An exposed β-strand edge offers backbone hydrogen bonds, the helix beside it offers nonpolar side chains, and charged loop residues lie around both. A binder for this site on a peptidase M20 dimerisation domain-containing protein from Enterobacterales faces all these chemistries with one small fold. Every structure and binding effect here is predicted from modelled interfaces, and none is measured.

Target sequence: MTMTGKTLPAQRFHITLTGKGAHAARPHEGIDVIVIGSHIISALYALPGRHRQWTLGVTRITAGNSWNVLPQTAEIEGIVRSQDQYTDAQITTLIAGIAAGFGAETHVNWQPLSATEPGAPAWAL

Starting minibinder: SNEPPGPGELLVSQKMGDPEDPATRRRVRRILRHLAKLPRDVLEIRRIIYNVEYSDGTRARYRLEKSGRVTETRDGRETEIDLAAPDQ

Backbone model:
């Protein structure tokens, strides 16, 4: 639902990524949720029409509060503006599909961007 | 530790285990290598900041510049990190 001559407002997304822990004796066999998150970010930027029909900015990844085990969760925060190219549901489905390929689950929360949002890029304000 | 990123900065924060455990150090280097491979030009990221808080309360800050330069700040000292080198 794009208004003629207007850009849709930017939206903030917040991904909660829940991964699969590694064996304590073989930590290299697990895949860190930060690494899974980086694959999600890379896949999102590869979507067709970027810069002309939609724009993405990832601003934060936070993982773990378990000191001696690979973290099972990560939080990924970013901003998306889409001129009706991709819906929230389509982006959420892509994120979930990539995560499932690594044996991970996701939840994505979408919110309007606050005018005081820290770290927001200029194109989003 | 909870500071917002500046413009064009991606902030990554993580708690880790014992900094004297070689497995912990290898895990940090593995994560740095993956972060260094993000397509920063396309994502418009000029710098990635990776903050690690270890179980003993010490902290390390890594800066991954667009040039590929990686620095660690720990205990007030800044050192250059070679991610291509074999794990130590």

At the start, the binder's first strand pairs through L11 and S13 with the backbone of target T59, I61 and A63, while its first helix lies against the target helix. Each design edits the best binder so far, called the parent.

What happens with L38→M, in the binder's first helix? Predicted affinity is lower, and the parent stays. Leucine rests against target S38 and I41, whereas the methionine design cannot be placed reliably. A branched side chain may fit this helical surface better than a longer, more flexible one.

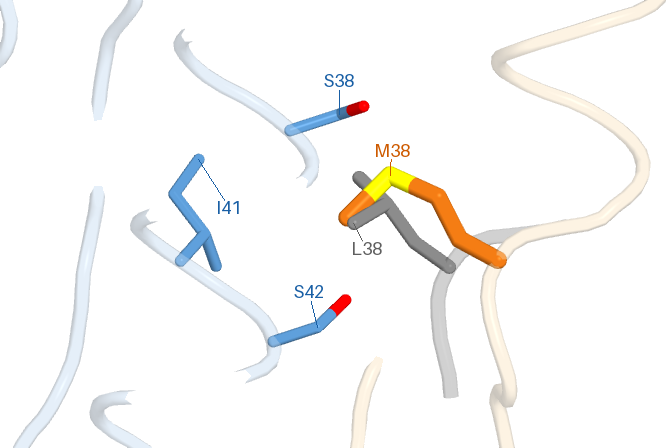
L38→M beside target S38, I41 and S42, with the old side chain gray, the new one orange and target residues blue. Dashes in these pictures mark polar contacts in a single prediction; the text follows the consensus of the predictions, so the two can differ.

What does K37→P do, one position earlier? The design is predicted to bind more tightly and becomes the parent. Neither residue makes lasting contact with the target, so contacts do not explain the gain. Proline restricts the backbone and might help shape the end of the helix.

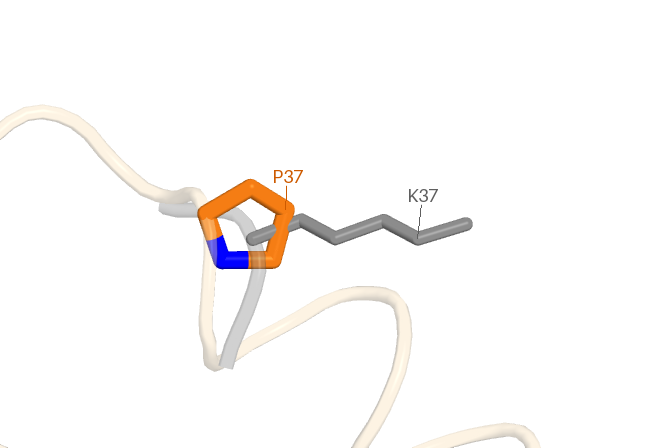
K37→P, with no target residue close enough to draw.

How does I48→V, in the second strand, affect the binder? It is expected to enhance affinity greatly, and is carried forward. Position 48 has no steady hold on the target before or after. However, binder E44 now lies against target Y45, forms a salt bridge with R50 and hydrogen-bonds to H51. Trimming the side chain may let the nearby loop settle differently.

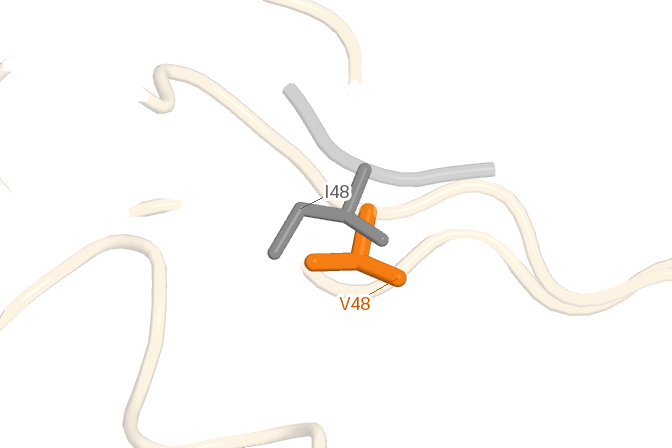
I48→V, with no target residue near enough to show.

What follows from combining L10→P in the first strand with I31→R in the first helix? Predicted affinity is far lower, and both edits are dropped. In the parent, L10 covers target V58, T59 and R60, and I31 touches target D32. The new design has no dependable pose. Proline could distort the pairing strand and arginine could crowd the interface, but their effects cannot be separated.

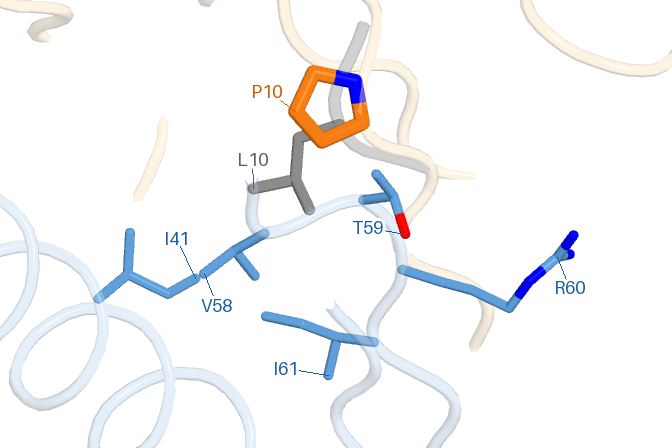
L10→P laid onto the parent's pose, with target I41, V58, T59, R60 and I61.

And L10→W on its own? This design is predicted to bind much more weakly, so leucine stays. Tryptophan keeps contact with target V58 but trades T59 and R60 for I41 and I61, and binder L11 loses its backbone hydrogen bond to target T59. The bulky ring seems to find room at the expense of strand pairing.

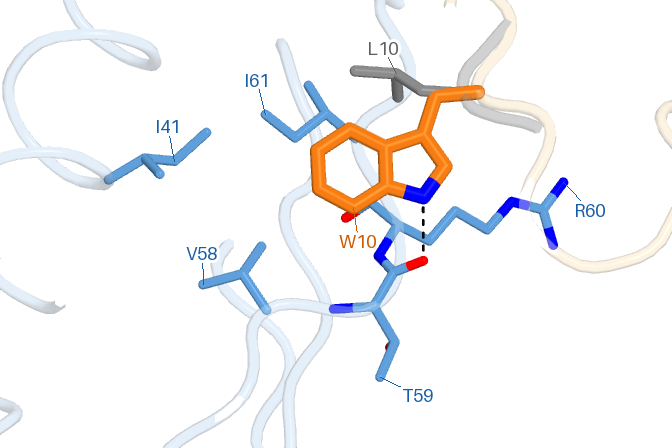
L10→W, with the parent laid onto the new pose, near target I41, V58, T59, R60 and I61.

How does the loop edit E44→Y fare? It is expected to reduce affinity and is not kept. Tyrosine still touches target Y45, R50 and H51 and still hydrogen-bonds to H51, but a neutral ring cannot form the salt bridge with R50. That loss probably outweighs the new packing of binder R27 against target D32.

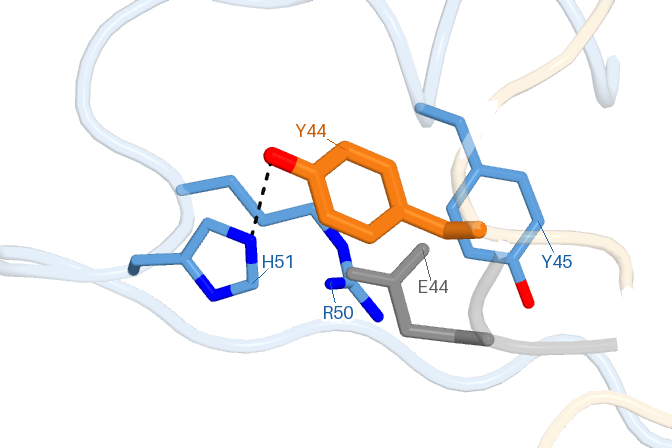
E44→Y among target Y45, R50 and H51.

What is the effect of K15→S, in the first strand? By the model, the design is far less likely to bind, and lysine remains. The parent's K15 makes a backbone hydrogen bond with target A63, while serine instead touches target N65. The end of the strand pairing may loosen, and a new salt bridge from binder R30 to target D32 does not compensate.

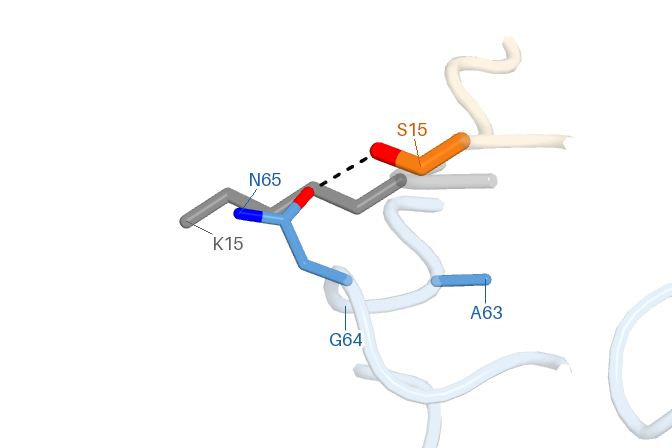
K15→S beside target A63, G64 and N65.

What about Q14→P, next door? Predicted affinity is again far lower, leaving the parent unchanged. Glutamine sits against target I34 and A63, but with proline no reliable arrangement emerges. Proline lacks an amide hydrogen and suits regular strands poorly, so it probably disturbs the pairing on either side.

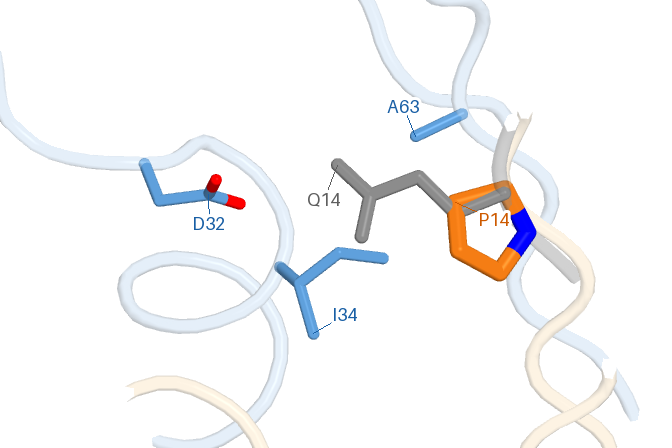
Q14→P laid onto the parent's pose, with target D32, I34 and A63.

How do N2→L, near the amino terminus, and L10→F act together? They are expected to reduce affinity sharply, and neither is retained. Binder N2 only grazes target R60, whereas L10 lies across V58, T59 and R60. The edited binder's placement is uncertain. An oversized ring at position 10 would agree with the tryptophan result, although this design does not isolate it.

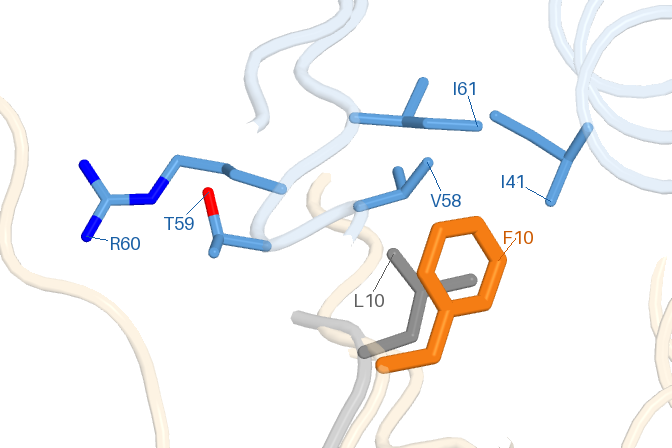
L10→F near target I41, V58, T59, R60 and I61.

What comes of L43→P, in the loop after the first helix? Predicted affinity is higher, and this design is the new parent. Although L43 touches target I41 and Y45 in the starting complex, it has no steady contact by this stage, and neither does proline. Binder R27 gains packing against target D32. Proline may stiffen the loop that presents binder E44, though the contacts do not establish this.

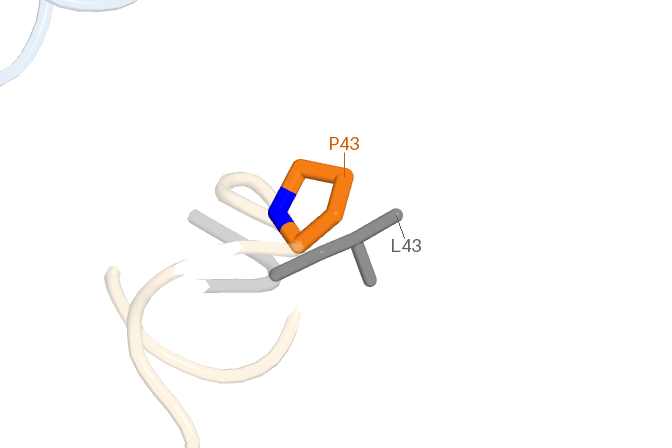
L43→P, with no target residue within drawing range.

Where does E44→V lead from this parent? The design is predicted to bind more weakly and is set aside. Glutamate's packing on target Y45 and H51, its salt bridge to R50 and its hydrogen bond to H51 give way to faint contact with L56 and G57. Binder I45 also leaves target Y45. As with tyrosine, losing the acid appears costly.

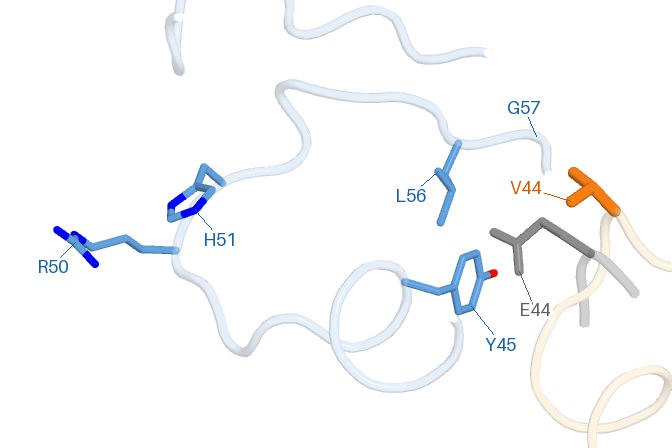
E44→V with target Y45, R50, H51, L56 and G57.

What results from L11→E in the first strand plus G17→S in the following loop? Predicted affinity is about the same, so the parent stands. Glutamate gives up leucine's packing on target R60 but preserves the backbone hydrogen bonds to T59 and I61, which may be why it is tolerated. Position 17 only brushes target W67 either way. Binder P7, L10 and K15 gain contact with target W123, I41 and W67, respectively, while binder P5 loses target T59.

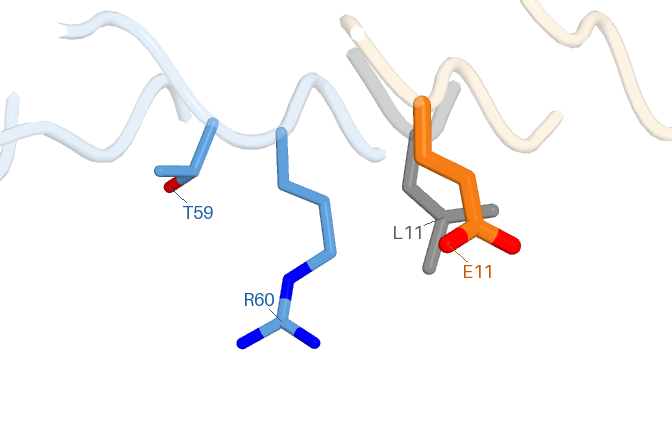
L11→E beside target T59 and R60.

How does the binder respond to P4→E in the amino-terminal loop together with Q14→S? It is predicted to bind more tightly, and both edits are carried forward. Where proline scarcely reaches target R60, glutamate forms a salt bridge, and binder E3 adds a backbone hydrogen bond to the same arginine. Serine keeps only a trace of glutamine's contact with target I34 and A63 but, unlike proline, is compatible with a strand. The new charge pair is a plausible source of the gain, though neither edit is tested alone.

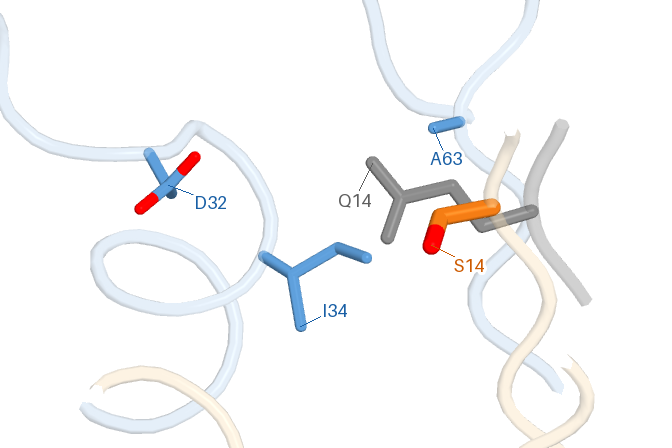
Q14→S near target D32, I34 and A63.

What does H34→L do in the first helix? The design is much less likely to bind, by the model, and histidine stays. Leucine keeps the contact with target V35 and adds S38, and binder S55 picks up target W67. Yet binder R27 and I31 lose their packing on target D32, and binder L35 loses target I34. The local gain may come with a shift of the whole helix.

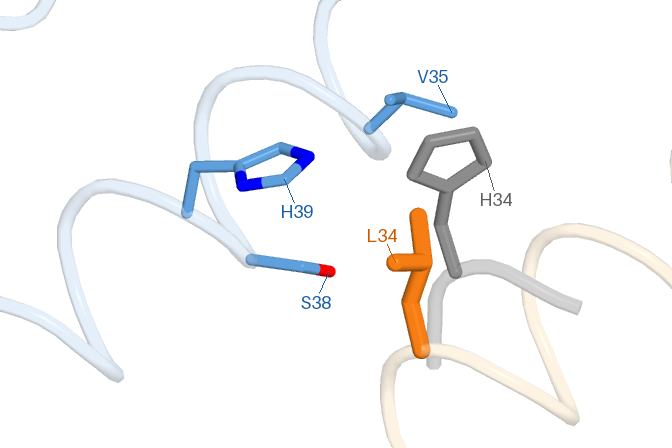
H34→L facing target V35, S38 and H39.

What happens when E4→D shortens the side chain at position 4? Predicted affinity is essentially unchanged, and the parent keeps glutamate. Both acids form the salt bridge with target R60, suggesting that this loop can accommodate either length.

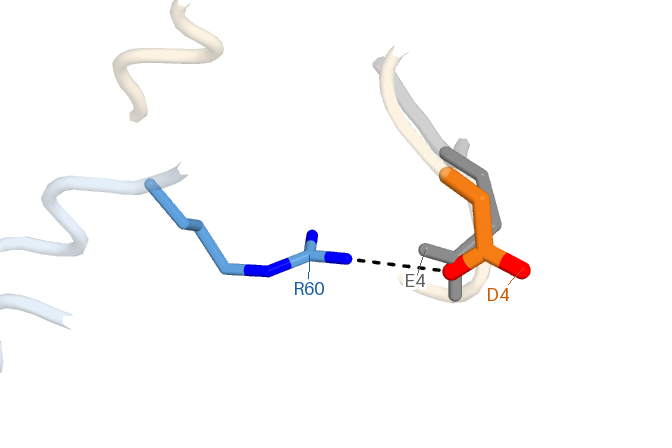
E4→D beside target R60.

How does E44→F compare with the parent? It is predicted to bind far more weakly and is discarded. Phenylalanine makes neither the salt bridge to target R50 nor the hydrogen bond to H51, and merely skims Y45 and L56. Binder I45 loses target Y45 too. Tyrosine's retained hydrogen bond might explain its milder penalty, but valine also lacks that bond and suffers less, so the ring's fit probably matters as well.

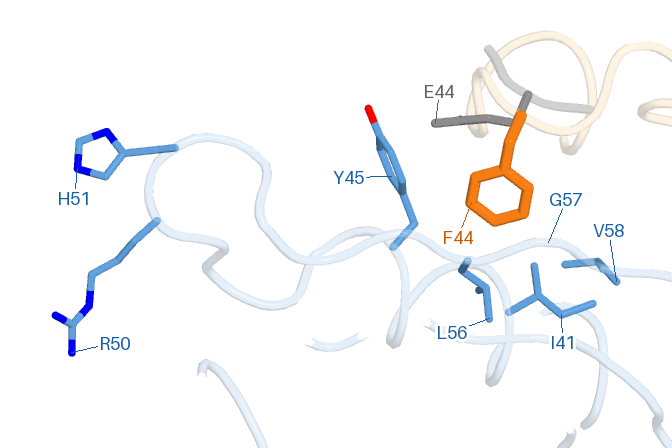
E44→F with target residues including Y45, R50, H51 and L56.

What is the outcome of R27→F in the first helix combined with E44→R? Predicted affinity is far lower, and neither edit is kept. Phenylalanine loses the salt bridge to target D32 and only grazes H28. Arginine at position 44 still rests on target Y45, but loses the links to R50 and H51 and may be repelled by R50. Binder L35 also parts from target I34. Either edit could account for the drop.

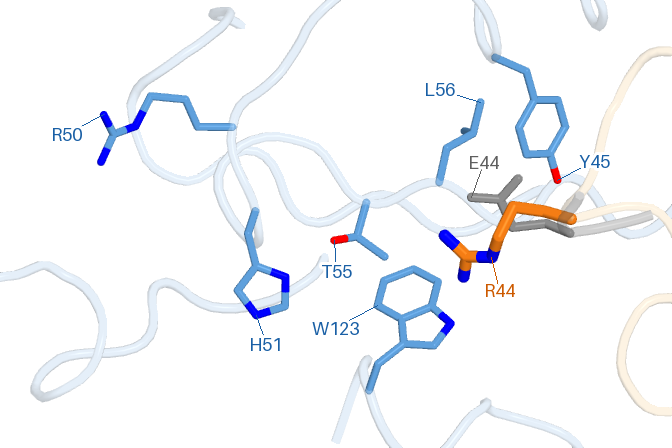
E44→R with target residues including Y45, R50 and H51.

The best design overall carries P4→E, Q14→S, K37→P, L43→P and I48→V. It is predicted to bind far more tightly than the starting binder, with a confidently modelled interface.

Final sequence: SNEEPGPGELLVSSKMGDPEDPATRRRVRRILRHLAPLPRDVPEIRRVIYNVEYSDGTRARYRLEKSGRVTETRDGRETEIDLAAPDQ

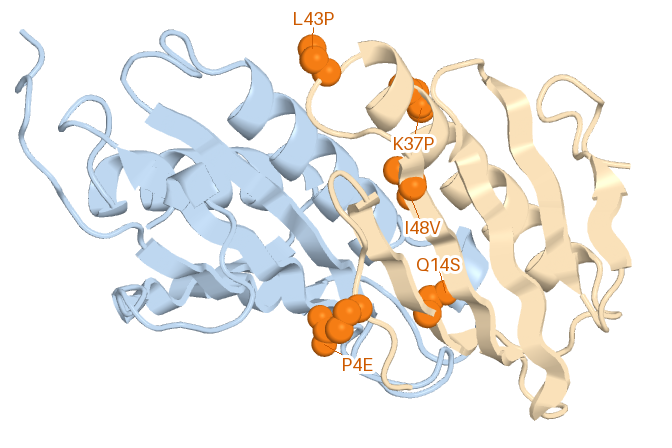
The final complex, with the target pale blue, the binder pale orange and side chains that differ from the start as orange spheres.

For this target, the predictions favor an undistorted binder strand whose positions 11 and 13 pair with the backbone of target T59, I61 and A63. Moderately sized nonpolar residues flank that pairing, with binder L10 on target V58 to R60 and binder V12 on target I34 and I61. Lysine is preferred to serine at position 15. In the binder helix, the favored set is R27 paired with target D32, I31 and L35 against target I34, H34 against target V35, and leucine at 38.

The predictions also favor acids facing the target's arginines: glutamate at binder position 44 for R50 and H51, and either glutamate or aspartate at 4 for R60. Binder V42 and I45 add nonpolar contact with target Y45. Away from direct contact, prolines at 37 and 43 and valine at 48 raise predicted affinity. The changes to avoid, by the model, are proline in the pairing strand, aromatic bulk at 10, leucine at 34, methionine at 38 and loss of the acid at 44.